# Side-chain substitutions in a minibinder against a UBP-type domain

An acidic protein surface poses a particular problem for a binder: its carboxylates are well solvated, and covering them costs energy unless new partners replace the water. The site considered here, on a UBP-type domain-containing protein from *Galactobacter valiniphilus*, combined acidic loops with aromatic residues on neighbouring strands. It was approached with an 80-residue minibinder. All structures, and the effects of each sequence change, were inferred by computation rather than measured.

Target sequence: MSDDLSEFIDPSAVPSGTGCKECSAEGGWWFHLRRCTKCGHIGCCDSSPSQHARRHWEETGHRVLTSFEPGEEWYFDWQTGDGFDAGPRLADPQHHPLDQPAPGPASRVPANWQDLLHG

Starting binder sequence: GKYRLKIRENGQLILESEVEREDLFKVLDKVVDYLKKQGYEILSVEVYPPDEPYNWLIFRVYYKDKEGNKRVVTLQFKEQ

Structure prediction before any mutation:
Amino acid sequence: MSDDLSEFIDPSAVPSGTGCKECSAEGGWWFHLRRCTKCGHIGCCDSSPSQHARRHWEETGHRVLTSFEPGEEWYFDWQTGDGFDAGPRLADPQHHPLDQPAPGPASRVPANWQDLLHG
Amino acid sequence: GKYRLKIRENGQLILESEVEREDLFKVLDKVVDYLKKQGYEILSVEVYPPDEPYNWLIFRVYYKDKEGNKRVVTLQFKEQ
Repeated sequence: MSDDLSEFIDPSAVPSGTGCKECSAEGGWWFHLRRCTKCGHIGCCDSSPSQHARRHWEETGHRVLTSFEPGEEWYFDWQTGDGFDAGPRLADPQHHPLDQPAPGPASRVPANWQDLLHG
Repeated sequence: GKYRLKIRENGQLILESEVEREDLFKVLDKVVDYLKKQGYEILSVEVYPPDEPYNWLIFRVYYKDKEGNKRVVTLQFKEQ
């Protein structure tokens, strides 16, 4: 039987912001953004220098994330390492604003940022 | 190898299909050409390396519609 992940998905949880607050607090930057499906935490992806979405899972046990990038539809389970495509519609906004750059924020992204990505 | 392709226009799924790895950029080119033929202005094309944690391949085409609004077509590929 498939694992029941419903306890880790709260459709009413609103995103914590439009960027990665931990990156901003640390003076850093992000490549792409992820959304915790349990609490709405917005954090930088594992390719990003600081990997705050992973740190959020490590700190909270919130096992499921989705993309906060425009037009993406996928979910990821940190515990199993598996992705899946189906889930309930989450609270708006569905993605960061289209005019927000990726990587971002522009003022902190180094010119050689592509060399600095993990993976 | 084969990839499952999903194309979304402004969040709405408009195509689901299968493509070969060799054809991924050809699909992108066709999307860009289609948008140009509609008279839309292409603003940028995002084809950055796949990002983690999961290995979805994503291409995004940002464009301006005839009313001047910024829009996006997203191509999502998953290896089968």

Each design introduced substitutions into the incumbent, the best binder up to that point, and replaced it only if predicted to bind better. Substitutions always refer to the binder.

## 1. E46→Q/Y54→D

Binder E46, on strand 3, grazed target A102, while Y54, in the following loop, packed against target F76 and G83. After E46→Q/Y54→D, predicted affinity was far lower, and the starting binder remained the incumbent. No reliable pose emerged. Exchanging an aromatic ring for a carboxylate beside a phenylalanine was a plausible cause, although the two substitutions were not separated.

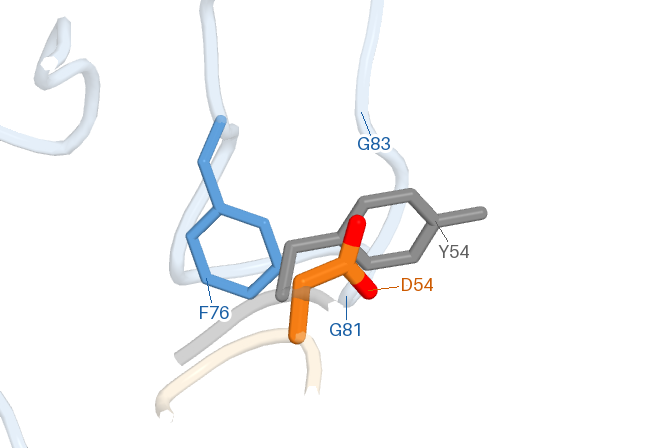
Y54→D near target F76, G81 and G83, with the old side chain gray, the new one orange and target residues blue. Throughout, dashed lines are the polar contacts of just the one model drawn; a bond that most other predictions lack is treated as absent in the text.

## 2. E52→H/R60→I

The binder's loop residue E52 hydrogen-bonded to target R34, D46 and S47 through backbone groups. R60, on strand 4, formed a salt bridge with target E72, packed against P70 and hydrogen-bonded to its backbone. Introduced into the incumbent, E52→H/R60→I produced a large predicted loss in binding. The complex could not be modelled with confidence. Isoleucine can supply neither arginine's charge nor its hydrogen bonds, which may have contributed.

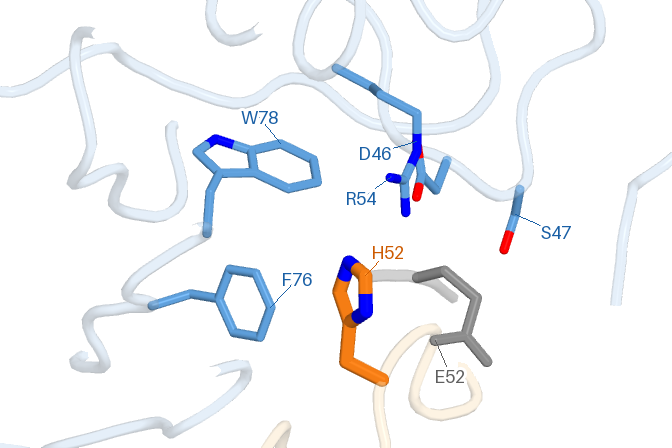
E52→H, laid onto the incumbent's pose, with target D46, S47, R54, F76 and W78.

## 3. R8→E/K70→L

On binder strand 1, R8 formed a salt bridge with target E73; on strand 5, K70 lay against target L98 and hydrogen-bonded to its backbone. In the prediction, R8→E/K70→L seemed to diminish affinity. E8 touched target G71 and bonded to the E73 backbone, but brought two negative charges together. L70 packed against target L98 and D99 without the hydrogen bond. Repulsion and the lost polar contacts probably outweighed the added packing.

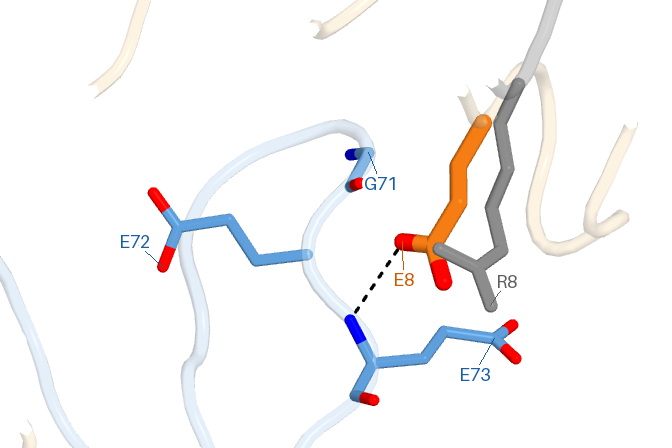
R8→E beside target G71, E72 and E73.

## 4. E46→R/R60→L

This design altered binder E46, at the margin near target A102, and R60, the partner of target P70 and E72. Predicted binding with E46→R/R60→L worsened greatly, and no dependable pose was found. As in design 2, an aliphatic residue had replaced a cation facing an acidic loop. The arginine added at position 46 did not compensate and might itself have been harmful.

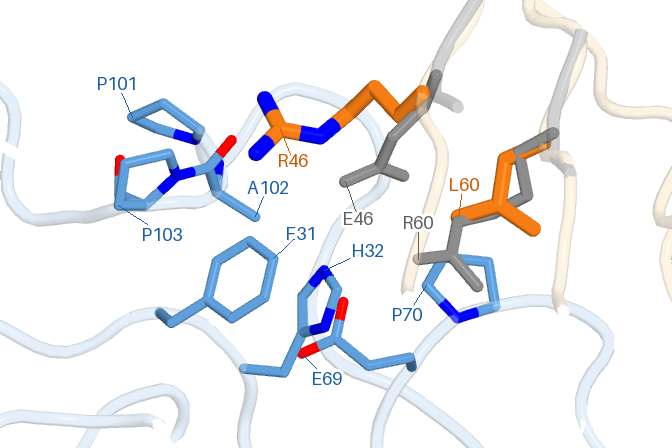
R60→L and E46→R, laid onto the incumbent's pose, with target F31, H32, E69, P70 and P101–P103.

## 5. E46→H/P53→W

Binder P53 sat in the loop against target D46, F76 and W78, whereas E46 scarcely reached the target. The prediction flagged E46→H/P53→W as a possible large loss of affinity. The binder's placement was uncertain. Proline is compact and restrains the backbone, so tryptophan may have crowded the site or loosened the loop. However, every design altering E46 had lost its pose, and a role for that residue could not be excluded.

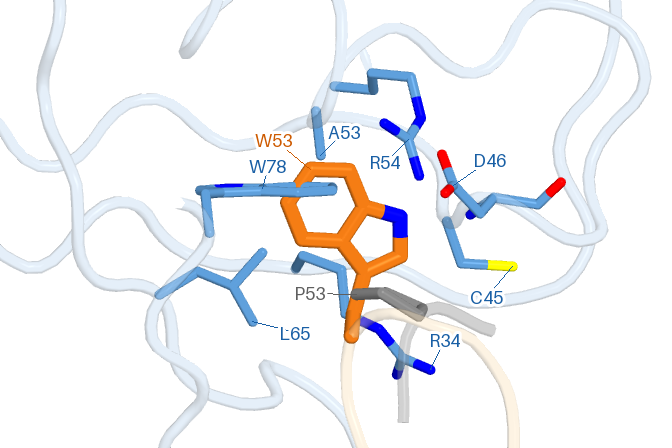
P53→W, laid onto the incumbent's pose, with target R34, C45, D46, A53, R54, L65 and W78.

## 6. Q38→K/W56→F

Binder Q38 lay on the helix without persistent target contact, and W56, on strand 4, packed against target W74. After Q38→K/W56→F, predicted affinity was far higher, and this design became the incumbent.

K38 also stayed clear of the target, but F56 reached target G83, F84 and D85 as well as W74. Binder D51 gained a hydrogen bond to target S47 and R60 a salt bridge to E69, while E52 gave up two backbone hydrogen bonds. The smaller ring probably seated better on the aromatic strands, although the lysine might have helped through its charge.

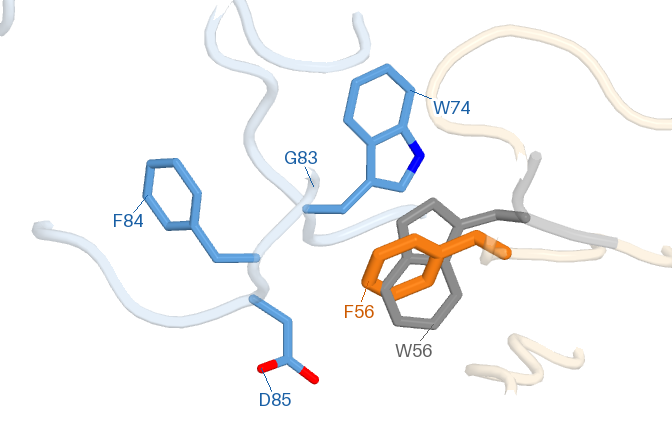
W56→F with target W74, G83, F84 and D85.

## 7. R21→E/L75→M

Neither binder R21, on strand 2, nor L75, on strand 5, made a lasting contact with the target. Introduced into the incumbent, R21→E/L75→M produced a predicted gain in binding, and both substitutions were carried forward with K38 and F56.

The new residues likewise remained outside the interface. Elsewhere, binder K6 gained a salt bridge to target E73, R8 moved its packing from E73 to G71, and P50 met W74. An indirect adjustment of the fold was possible, but contacts at the substituted positions did not explain the gain.

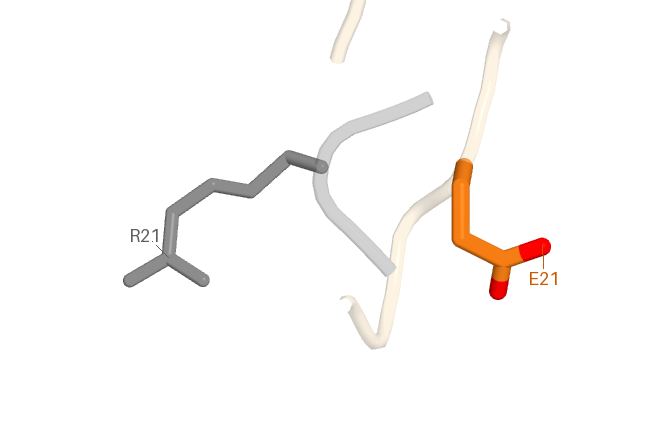
R21→E, with the old binder laid onto the new pose and no target residue near enough to be drawn.

## 8. Y48→N/I58→W

Binder Y48, on strand 3, by then only brushed target H32, while I58, on strand 4, rested against target E72. Y48→N/I58→W seemed to diminish predicted affinity severely. No credible pose remained. Position 58 lay between the contacting residues F56 and R60, where an indole may have been too bulky; asparagine could also have weakened the binder's sheet.

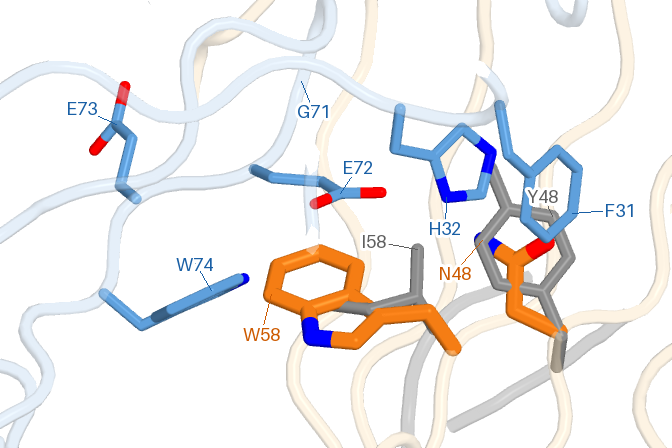
I58→W and Y48→N with target F31, H32 and G71–W74.

## 9. R4→N/Y48→L

On binder strand 1, R4 formed a salt bridge with target D85, and Y48 lay at the fringe near target H32. Predicted binding with R4→N/Y48→L worsened greatly. L48 packed against target F31, but N4 found no stable partner, and binder K6 lost its bridge to target E73. A short, neutral amide was probably a poor replacement for arginine's reach and charge, although Y48→L may have shared responsibility.

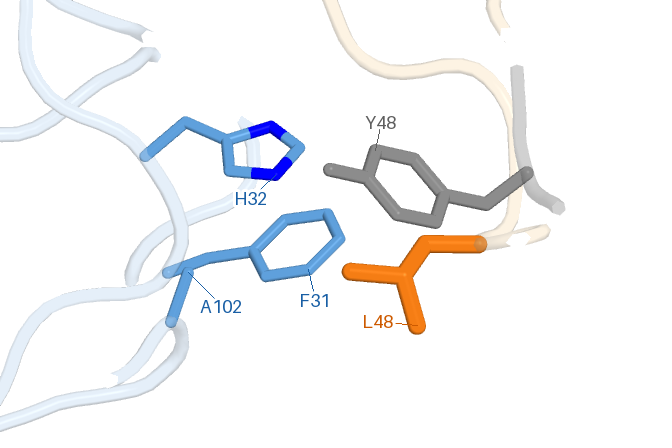
Y48→L, with the old binder laid onto the new pose, near target F31, H32 and A102.

## 10. T74→V/Q76→M

Binder T74 and Q76, both on strand 5, hydrogen-bonded to the target backbone at P70 and E73 and packed against G71 and E73, respectively. T74→V/Q76→M was flagged as a possible large loss of predicted affinity. V74 touched target G71 and E72, and M76 touched W74, but both hydrogen bonds disappeared. Valine resembles threonine in shape but lacks its hydroxyl, suggesting that nonpolar packing could not replace the bonds to this loop's backbone.

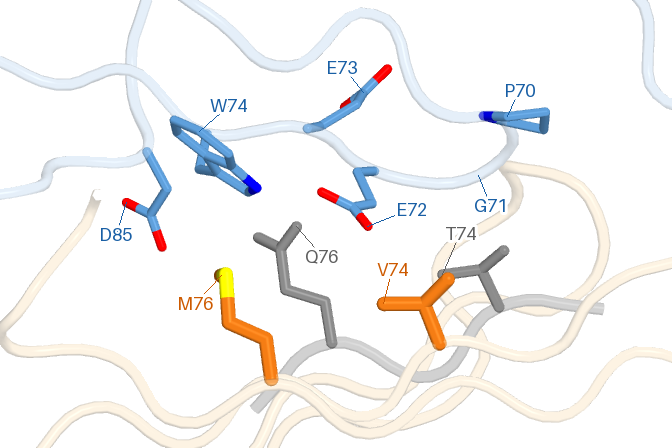
Q76→M and T74→V with target P70–W74 and D85.

## 11. F56→Q/K78→H

Binder F56 packed against target W74 and G83–D85, a stretch that K78, on strand 5, touched only lightly. After F56→Q/K78→H, the modelled affinity was far lower. Q56 retained only a glancing contact with target W74, and H78 one with D85. A flexible amide offers little of phenylalanine's flat, nonpolar face, which was the likelier cause, although a positive charge near target D85 was also removed.

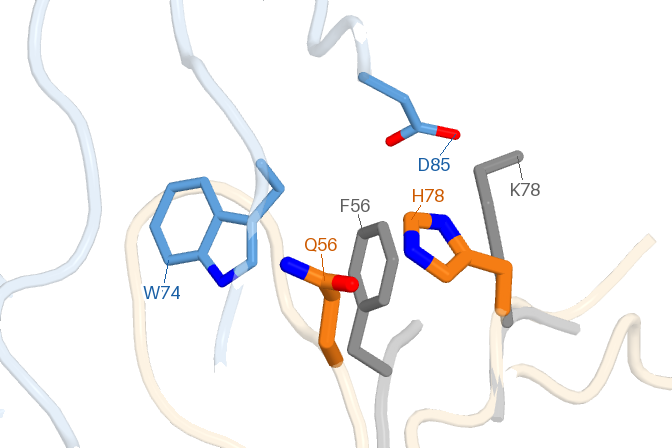
F56→Q and K78→H, with the old binder laid onto the new pose, beside target W74 and D85.

## 12. D51→I/Q76→E

The binder's loop residue D51 hydrogen-bonded to both the side chain and backbone of target S47, while Q76 bonded to the backbone of target E73. Introduced into the incumbent, D51→I/Q76→E produced a large predicted loss in binding. The pose was unresolved. Either substitution could account for this: isoleucine has no polar group to offer serine, and glutamate replaces a hydrogen-bond donor with a negative charge beside an acidic loop.

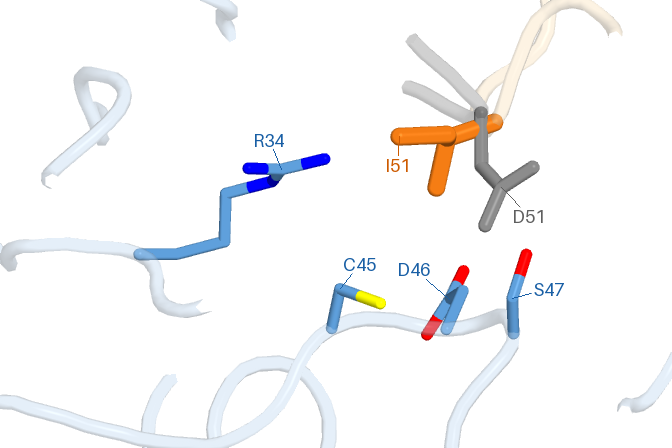
D51→I with target R34, C45, D46 and S47.

## 13. F56→W/Y62→F

Binder F56 covered target W74 and G83–D85, and Y62, on strand 4, just reached target P70 and L98. F56→W/Y62→F seemed to diminish predicted affinity sharply. F62 packed against target P70, but the restored W56 held no consistent contact, and binder K6 and R8 both lost their bridges to target E73. Together with design 6, this suggested that phenylalanine fitted better than tryptophan, although neither comparison changed position 56 alone.

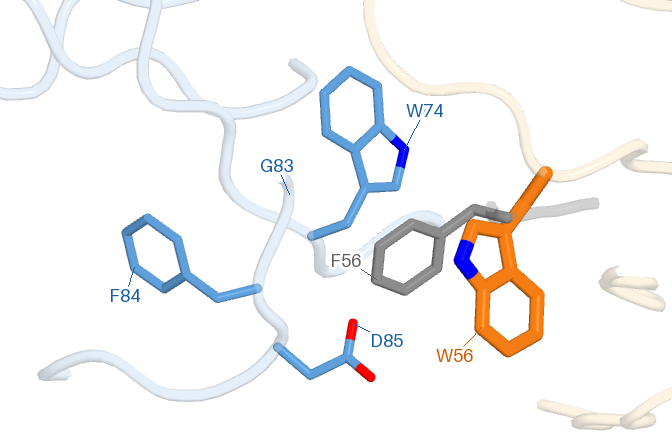
F56→W with target W74, G83, F84 and D85.

## 14. Y48→M/Q76→F

Binder Y48 had only a marginal contact with target H32, whereas Q76 packed against target E73 and bonded to its backbone. Predicted binding with Y48→M/Q76→F worsened greatly. M48 did not engage the target. The new phenylalanine lay against target W74 without the hydrogen bond, much as methionine had in design 10. All three replacements of binder Q76 were consistent with a need for its neutral amide, though each had a companion substitution.

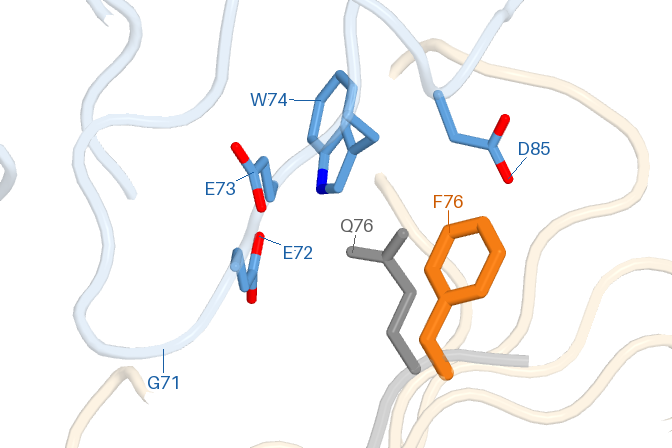
Q76→F with target G71–W74 and D85.

## 15. K6→N/P53→Y

Binder K6 formed salt bridges with both target E73 and D85, and P53 packed against target W74 and F76. The prediction flagged K6→N/P53→Y as a possible loss of affinity. N6 no longer reached the target. Y53 kept the contact with target F76 and hydrogen-bonded to target R54, but left W74, and binder E52 lost its bond to the target D46 backbone. One new hydrogen bond apparently did not offset these losses.

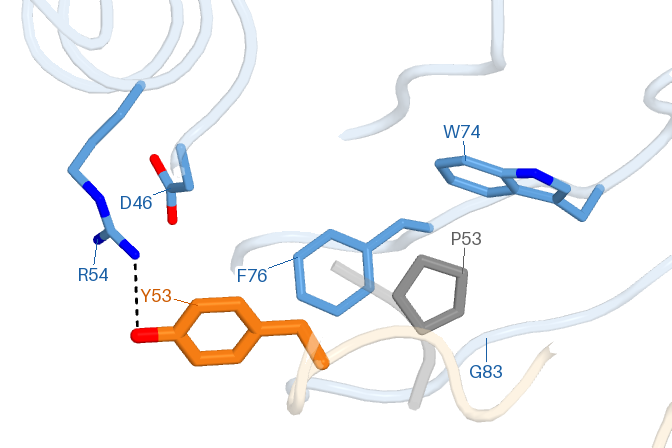
P53→Y with target D46, R54, W74, F76 and G83.

## 16. E52→R/R60→I

In the incumbent, binder E52 paired with target R34, packed against W74 and F76, and bonded to the D46 backbone. Binder R60 bridged target E69 and E72 and bonded to the P70 backbone. After E52→R/R60→I, predicted affinity was lower. The binder adopted a different pose, with R52 out of contact and I60 against target W74. Removing complementary charges at two separate places probably disfavoured the original arrangement.

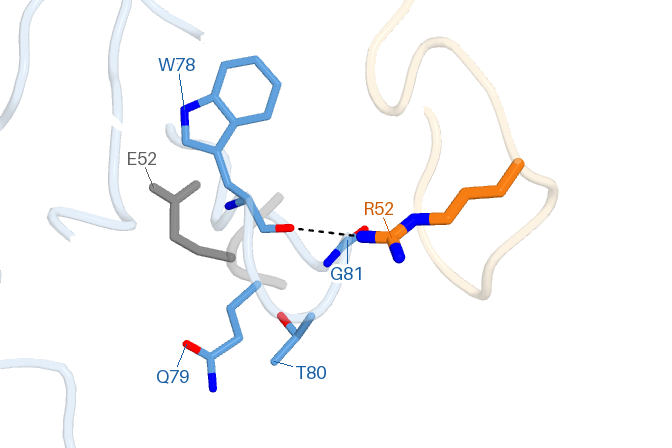
E52→R, with the old binder laid onto the new pose, near target W78, Q79, T80 and G81.

## What the target favoured

The best binder was design 7, which carried R21→E/Q38→K/W56→F/L75→M. It had a confidently modelled interface and was predicted to bind far better than the starting binder.

Final binder sequence: GKYRLKIRENGQLILESEVEEEDLFKVLDKVVDYLKKKGYEILSVEVYPPDEPYNFLIFRVYYKDKEGNKRVVTMQFKEQ

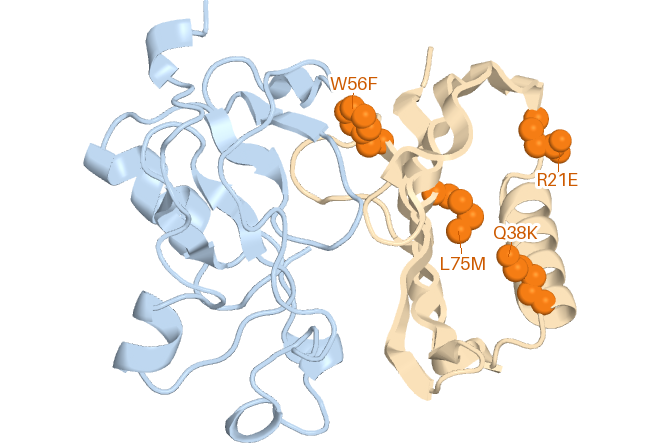
The final complex, with the target pale blue, the binder pale orange and side chains that differ from the start as orange spheres.

Because substitutions came in pairs, preferences at single positions remained inferences. The predictions favoured long cationic side chains opposite the target's carboxylates: binder R4 and K6 at D85, K6 and R8 at E73, and R60 at E69 and E72. Opposite target R34 they favoured the glutamate at binder position 52. Hydrogen bonds completed the polar interface, from binder D51 to target S47 and from T74, Q76 and K70 to the target backbone at P70, E73 and L98.

Nonpolar contacts appeared to suit side chains of moderate size: binder F56 on target W74 and G83–D85, P50 and P53 against the aromatic strands, I58 on target E72, and V72 on P70 and L98. The predictions argued against tryptophan at binder positions 56 and 58, glutamine at 56, large rings at 53, new carboxylates facing the acidic loop, and exchanging salt bridges or backbone hydrogen bonds for hydrophobic packing.